Researcher: The target is holo-[acyl-carrier-protein] synthase from Marispirochaeta: MDKSMPICRNLPELPLNTFLTERRMSALGNDIVSIPRIASLLTRGGDRFMRRCFTPAEVSDCLGKANPPVHFAGRWAAKEAVFKALRLKWDRPFSWKEIEIVSGPDHAPLVRLSPAILKRYPPDQVPEILLSISHCSEYAYAVALALTGQKSEVKR

The starting nanobody, numbered sequentially along its chain, is: QVQLQESGGGLVQPGGSLRLSCTASESILNLKVIGWYRQISGKERELVARIYIKFLTEDYSDSVKGRFTITRDNTKNTVYLQMNSLKRGDTAVYYCNAHLRRGGEGLEIWGQGTQVTVSS

In silico complex, binder last:
Amino acid sequence: MDKSMPICRNLPELPLNTFLTERRMSALGNDIVSIPRIASLLTRGGDRFMRRCFTPAEVSDCLGKANPPVHFAGRWAAKEAVFKALRLKWDRPFSWKEIEIVSGPDHAPLVRLSPAILKRYPPDQVPEILLSISHCSEYAYAVALALTGQKSEVKR
Amino acid sequence: QVQLQESGGGLVQPGGSLRLSCTASESILNLKVIGWYRQISGKERELVARIYIKFLTEDYSDSVKGRFTITRDNTKNTVYLQMNSLKRGDTAVYYCNAHLRRGGEGLEIWGQGTQVTVSS
Repeated sequence: MDKSMPICRNLPELPLNTFLTERRMSALGNDIVSIPRIASLLTRGGDRFMRRCFTPAEVSDCLGKANPPVHFAGRWAAKEAVFKALRLKWDRPFSWKEIEIVSGPDHAPLVRLSPAILKRYPPDQVPEILLSISHCSEYAYAVALALTGQKSEVKR
Repeated sequence: QVQLQESGGGLVQPGGSLRLSCTASESILNLKVIGWYRQISGKERELVARIYIKFLTEDYSDSVKGRFTITRDNTKNTVYLQMNSLKRGDTAVYYCNAHLRRGGEGLEIWGQGTQVTVSS
């Protein structure tokens, strides 16, 4: 109940009825992350935390920002949100680097998923991910929407 | 309506290289997945390599990892399969395959195939 205190919400821009009429139903995932807690992790176990949970590209991008803990927190929230939206399970060895958050052309967050995650889907049911990340002074928040269509037979 | 045209097959010696091309009749940015399958004589088609367009991710079968590379040129609506260190077991008909991103339905498209023969 009290975990979700975002100052800024960035929800998918598509109209809700358009989204539903596409019949590509899936799930939402979200996560909220304490920025001070991430700052503490970076200080106490920084190199290990960064290497275990983030790709080199993610680390380089976050460290190049004016306030790195904000950006690490945002990416961590995004990874968790995507994990939940895809309904992933802890049923195999999993690295958080398998969900990589990439800066898009307009600095919008994009998601790169490992082949191991993607192989779980038949090719015609590969999901699309919409992702939004926001923060305030104390928290970073992410929401992810996984769009997966029902399998359809190809008409001949 | 989308069509795939392969090219680049041929005869090559073991250890040699070939590059296959697959050109789509429309933008590959509108696809979910595009890649290559092969059919070795007497066997079913098997995955070789594919690109998940929206996730910037390539996937390879274990038998070709490290030898084959799939790439794309979005401006030419073309994907390439660079095949290096070819072995006699790579002899097959290679097919381009794509899955369209259509509202509510998946659409699978196959090319006509191109023969690759690895022979000494």

Modeller: Every structure and binding outcome here is a computer prediction rather than a measurement.

Researcher: The first trial changes the binder's tyrosine 52 to tryptophan, in CDR2. Is predicted binding up, down or flat?

Modeller: Flat, so Tyr52 stays. Tryptophan keeps tyrosine's packing against the target's Leu118 and Val126 and adds Pro123, whose backbone gains a hydrogen bond from binder Lys32. But the binder's Val33, Phe55 and Arg101 lose some packing, which may cancel the gains.

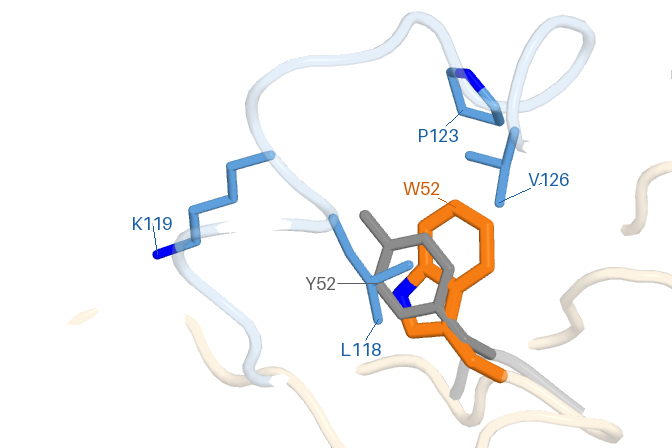
Tyrosine 52 to tryptophan beside Leu118, Pro123 and Val126, with the old side chain gray, the new one orange and target residues blue. These views use one predicted model apiece and draw its polar contacts as dashes; the discussion ignores those that don't recur across predictions.

Researcher: Give a verdict on arginine 101 to asparagine, in CDR3: tighter, looser or the same?

Modeller: Tighter, in the model, making this the best design so far. Arginine forms a salt bridge with the target's Glu128. Asparagine instead touches Gly149 and hydrogen-bonds to the backbone of Asp124, while binder Lys32 loses its bond there. A short polar side chain apparently suits this spot better.

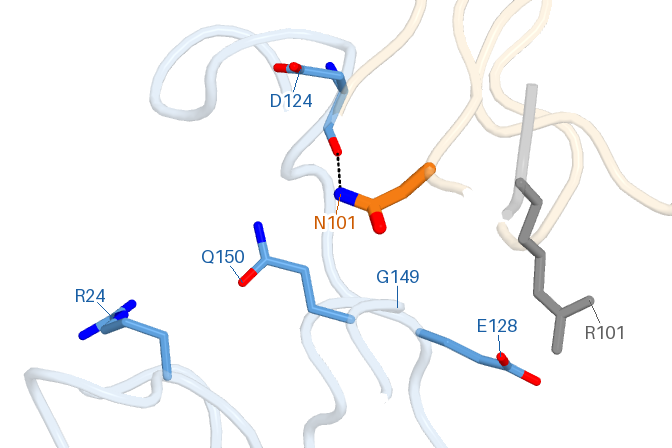
Arginine 101 to asparagine, with the target's Asp124, Glu128 and Gly149.

Researcher: In which direction does tyrosine 52 to serine push binding?

Modeller: Sharply downward in the prediction, with no reliable pose, so it is dropped. Serine is probably too short to cover the target's Leu118 and Val126 as the ring does.

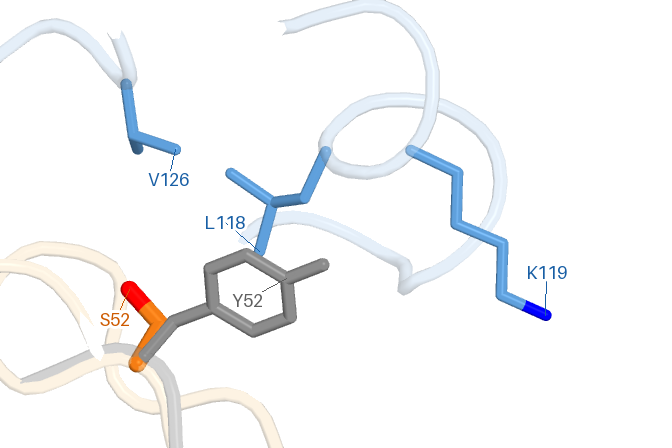
Tyrosine 52 to serine, laid onto the earlier design's pose near target Leu118 and Val126.

Researcher: After tyrosine 52 to tryptophan, now alongside Asn101, how well does the nanobody bind?

Modeller: Less well, the model suggests, so tyrosine remains. Tryptophan again reaches the target's Pro123, while binder Val33 loses that contact and binder Phe55 loses Pro127. This time Asn101 also gives up its bond to target Asp124, which may explain why a previously neutral replacement now costs something.

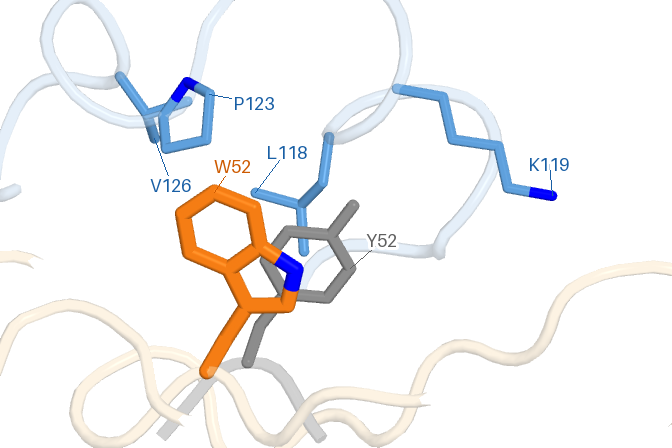
Tyrosine 52 to tryptophan, with the target's Leu118, Pro123 and Val126.

Researcher: Is binding any weaker with valine 33 to phenylalanine, phenylalanine 55 to valine and asparagine 101 to threonine together?

Modeller: Yes, it is predicted to be far weaker, and none is kept. The model cannot place this variant confidently. The replacements disturb Val33's contact with target Pro123, Phe55's hydrophobic packing and Asn101's hydrogen bond all at once, so none can be singled out.

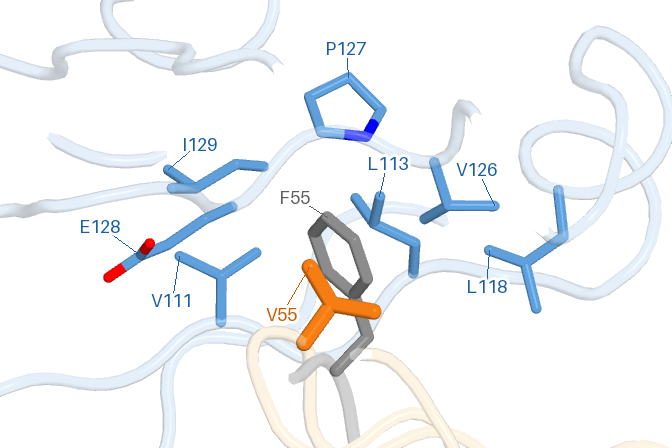
Phenylalanine 55 to valine, with the target's Leu113, Leu118, Val126 and Ile129.

Researcher: And phenylalanine 55 to valine alone: up, down or flat?

Modeller: Computed binding is down, so Phe55 stays. From CDR2, its ring lies against the target's Leu113, Leu118, Val126, Pro127 and Ile129. Valine reaches only the leucines, and a new contact between binder Leu56 and target Leu110 does not compensate. This hydrophobic patch seems to need a larger side chain.

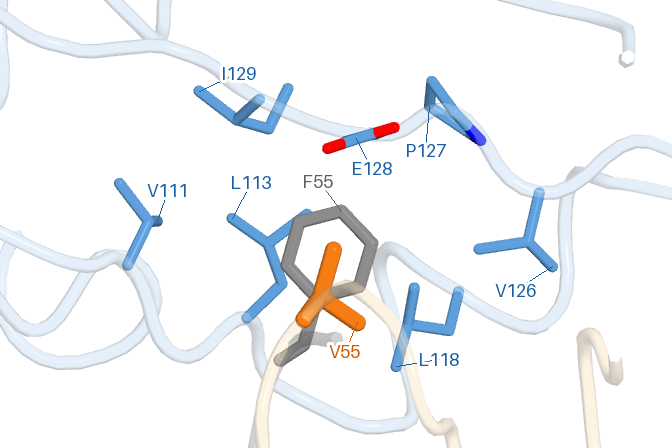
Phenylalanine 55 to valine among the target's Leu113, Leu118, Val126, Pro127 and Ile129.

Researcher: What is the verdict on phenylalanine 55 to aspartate?

Modeller: Much looser by prediction, with no dependable pose, and it is discarded. Aspartate would remove the ring and put a charge among nonpolar target side chains, a likely poor exchange for its contact with water.

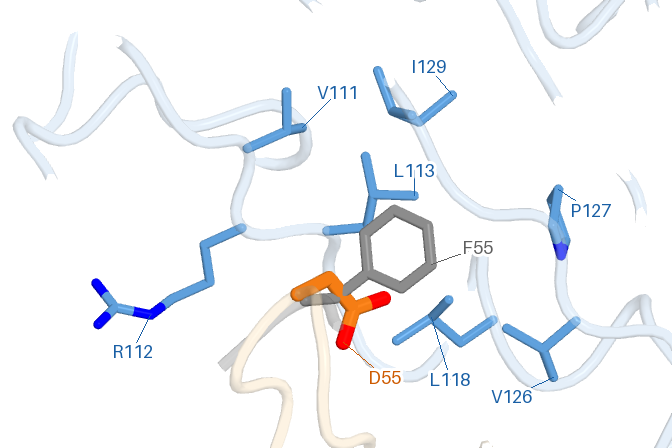
Phenylalanine 55 to aspartate, laid onto the earlier design's pose near target Leu113, Leu118 and Ile129.

Researcher: Which way does binding move with lysine 54 to tyrosine, phenylalanine 55 to valine and histidine 99 to tryptophan?

Modeller: Steeply downward, as modelled, and all are set aside. Lys54 only grazes the target's Val111 and Glu128, while His99, in CDR3, rests on Pro123. The variant has no trustworthy pose. Val55 alone is less damaging, so one or both bulky additions probably hurt too.

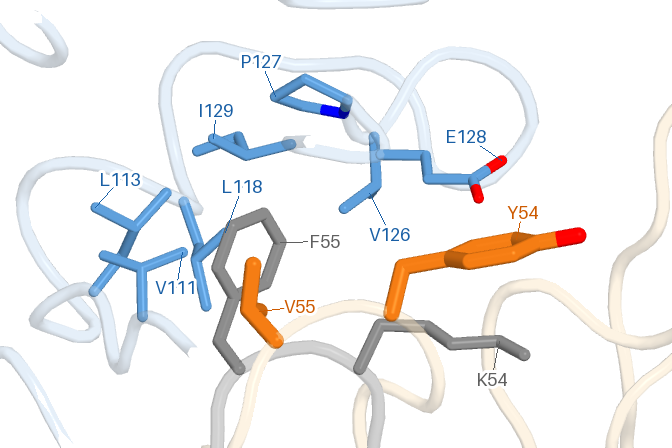
Phenylalanine 55 to valine and lysine 54 to tyrosine, near target Val111, Leu113 and Glu128.

Researcher: How well does it bind after aspartate 59 to glycine, in CDR2?

Modeller: Probably far less well, so Asp59 is retained. It touches the target's Pro115 and forms a salt bridge with Lys119. Glycine can supply neither side-chain interaction and may also loosen the backbone. No convincing pose emerges.

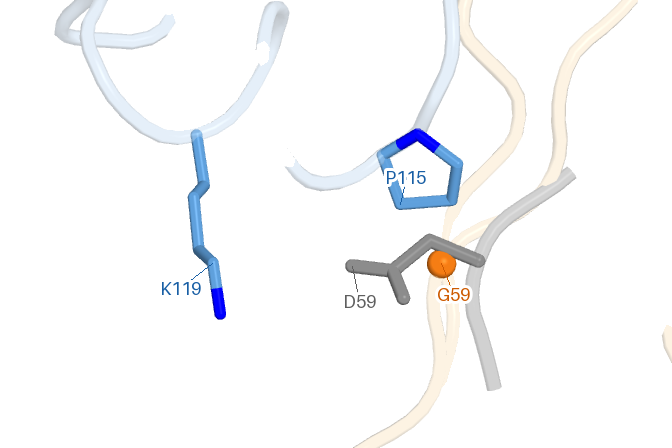
Aspartate 59 to glycine, with the target's Pro115 and Lys119.

Researcher: Do valine 33 to alanine, phenylalanine 55 to glutamine and histidine 99 to tyrosine make a weaker binder?

Modeller: Yes, weaker in the prediction, and none carries forward. Ala33 loses the target's Pro123. Gln55 keeps Leu118 and Val126 and hydrogen-bonds to Pro127's backbone, but leaves Leu113 and Ile129. Tyr99 touches Asp124 as well as Pro123. Elsewhere, the binder's Arg50 and Leu56 gain packing, while its Lys32 and Asn101 lose hydrogen bonds. The individual effects cannot be separated.

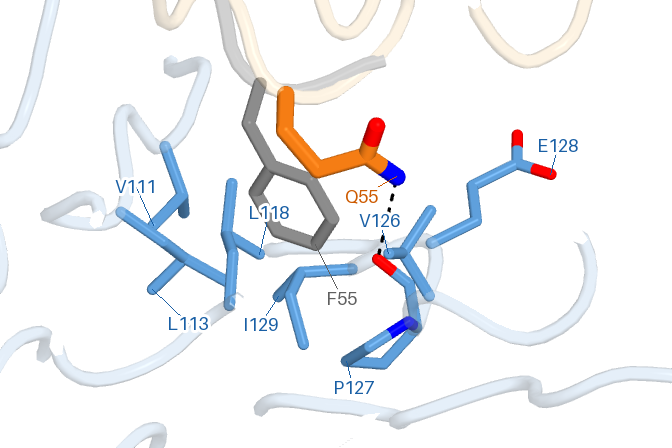
Phenylalanine 55 to glutamine, with the target's Leu118, Val126 and Pro127.

Researcher: Up, down or flat for histidine 99 to leucine?

Modeller: Predicted binding is far down, with no credible pose, so histidine stays. Its flat ring may fit against the target's Pro123 in a way that branched leucine cannot.

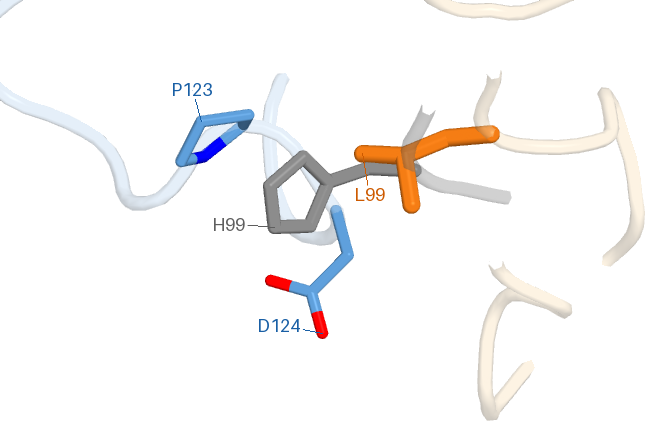
Histidine 99 to leucine, with the target's Pro123 and Asp124.

Researcher: Tighter, looser or the same with isoleucine 34 to valine, phenylalanine 55 to asparagine and asparagine 101 to arginine?

Modeller: Far looser, the model says, and the set is dropped. Ile34 has no lasting target contact, but the other replacements remove the ring from the hydrophobic patch and undo the earlier gain at 101. Either could contribute, and the pose is too uncertain to say more.

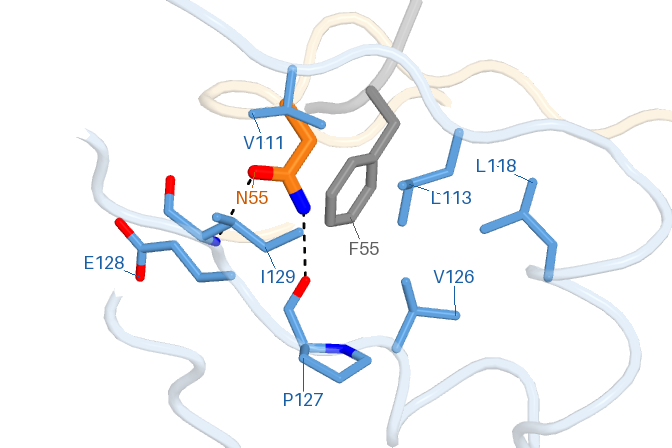
Phenylalanine 55 to asparagine, with the target's Leu113, Leu118, Val126 and Ile129.

Researcher: Where does tyrosine 52 to phenylalanine push binding?

Modeller: Downward in the prediction, so Tyr52 remains. Both rings lie against the target's Leu118 and Val126. The hydroxyl seems to matter, but the contacts do not show why.

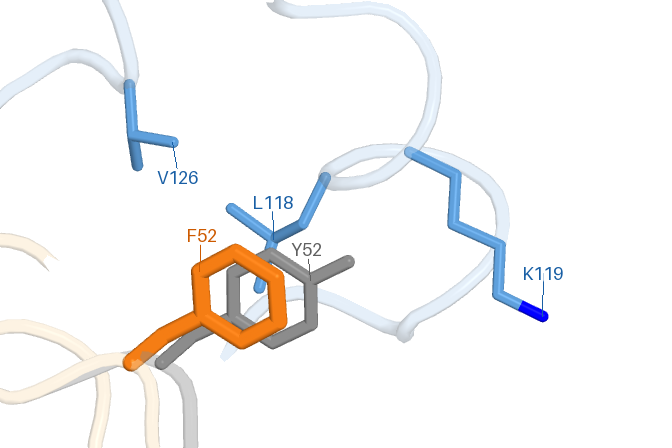
Tyrosine 52 to phenylalanine, with the target's Leu118, Lys119 and Val126.

Researcher: How does the nanobody fare after threonine 57 to glutamate, in CDR2?

Modeller: It is expected to bind much less well, and threonine is kept. Thr57 hydrogen-bonds to the backbone of target Leu113 and nestles against Pro115 and Leu118. Glutamate, which yields no reliable pose, is probably too long and charged for that space.

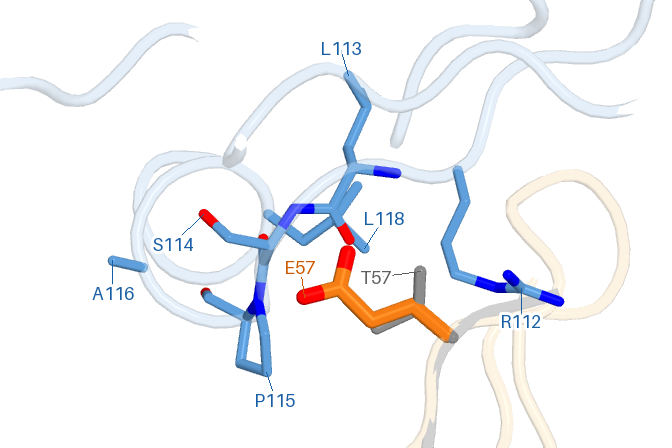
Threonine 57 to glutamate, laid onto the earlier design's pose near target Leu113, Pro115 and Leu118.

Researcher: Does histidine 99 to phenylalanine weaken binding?

Modeller: No, predicted binding is stronger, and this becomes the best design so far. Phenylalanine keeps the contact with target Pro123 and extends to Asp124. Aromatic rings often stack well on proline, and given leucine's result, shape seems to matter more than hydrophobicity alone.

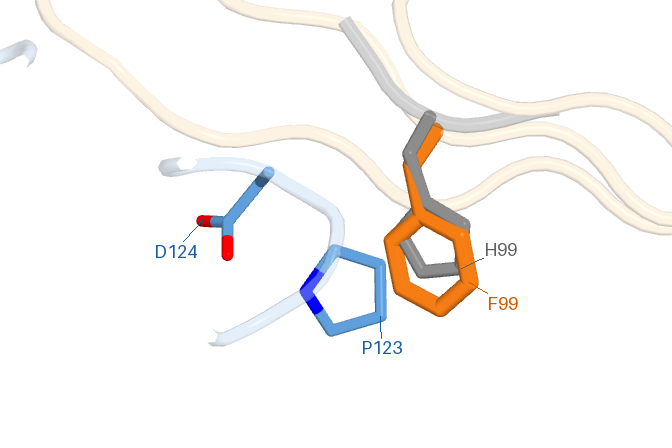
Histidine 99 to phenylalanine, with the target's Pro123 and Asp124.

Researcher: Up, down or flat with leucine 29 to asparagine, leucine 56 to methionine and glutamate 108 to lysine?

Modeller: Up, as computed, and all join the best design so far. Positions 29 in CDR1 and 108 in CDR3 make no persistent target contact before or after. Met56 keeps Leu56's backbone hydrogen bond to target Arg112. The contacts do not explain the gain, and no single replacement can be credited.

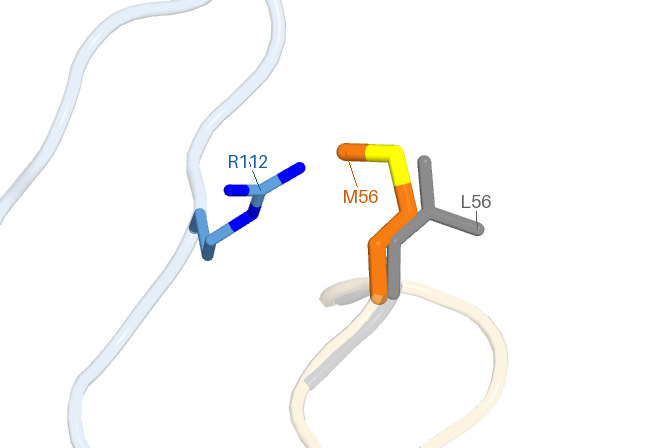
Leucine 56 to methionine, with the target's Arg112.

Researcher: What is the verdict on tyrosine 52 to phenylalanine, phenylalanine 55 to isoleucine and glutamate 58 to leucine?

Modeller: Much looser in the model, with no settled pose, so none is adopted. Phe52 is already unfavorable alone, and isoleucine may not span the patch Phe55 covers, which now includes target Arg112. Glu58 merely brushes target Pro115. Their shares of the loss are unknown.

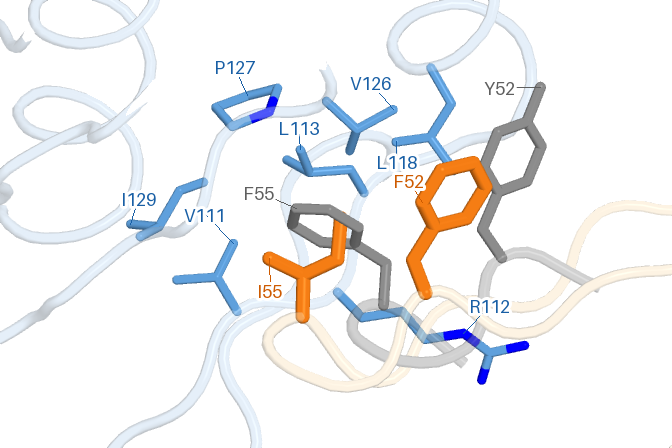
Phenylalanine 55 to isoleucine and tyrosine 52 to phenylalanine, near target Leu113, Leu118 and Val126.

Researcher: In which direction does tyrosine 52 to aspartate move binding?

Modeller: Strongly downward by prediction, so Tyr52 stays. No dependable pose is found. Like serine, aspartate lacks the ring, and its charge probably sits badly beside the target's Leu118 and Val126.

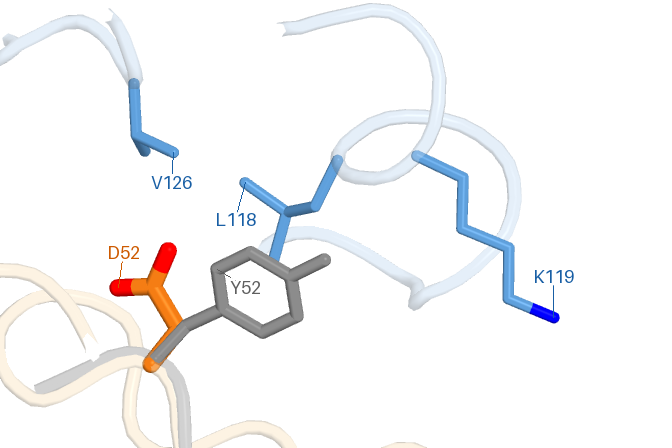
Tyrosine 52 to aspartate, laid onto the earlier design's pose near target Leu118 and Val126.

Researcher: Which design is best overall?

Modeller: The one carrying Asn29, Met56, Phe99, Asn101 and Lys108. It is predicted to bind far better than the start, with a confidently modelled interface: QVQLQESGGGLVQPGGSLRLSCTASESINNLKVIGWYRQISGKERELVARIYIKFMTEDYSDSVKGRFTITRDNTKNTVYLQMNSLKRGDTAVYYCNAFLNRGGEGLKIWGQGTQVTVSS

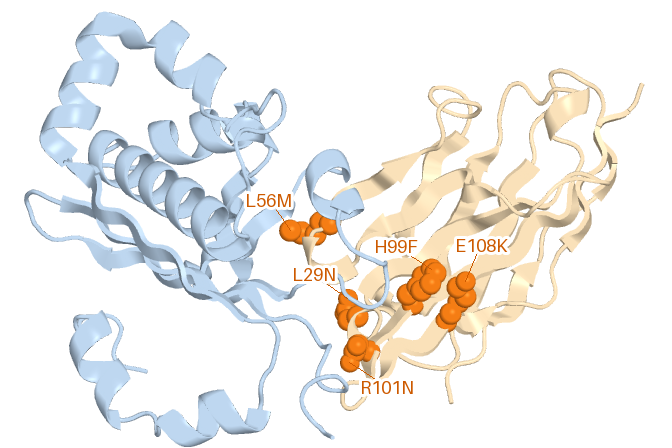
The final complex, with the target pale blue, the binder pale orange and side chains that differ from the start as orange spheres.

Researcher: What does this target want from a binder?

Modeller: The predictions favor aromatic rings on its nonpolar surface: Phe55 across the patch from Leu113 to Ile129, Tyr52 against Leu118 and Val126, and Phe99 on Pro123 and Asp124. Around them, they favor compact Thr57 bonding to the target's Leu113 backbone, acidic Asp59 facing Lys119, and short, polar Asn101 bonding to Asp124's backbone. The binder's Lys32, Val33 and Met56 add support, though their individual worth is untested.

They disfavor small or charged side chains at 52 and 55, even other aromatics at 52, leucine at 99, glutamate at 57 and glycine at 59. At 101, they prefer asparagine to arginine despite the lost salt bridge.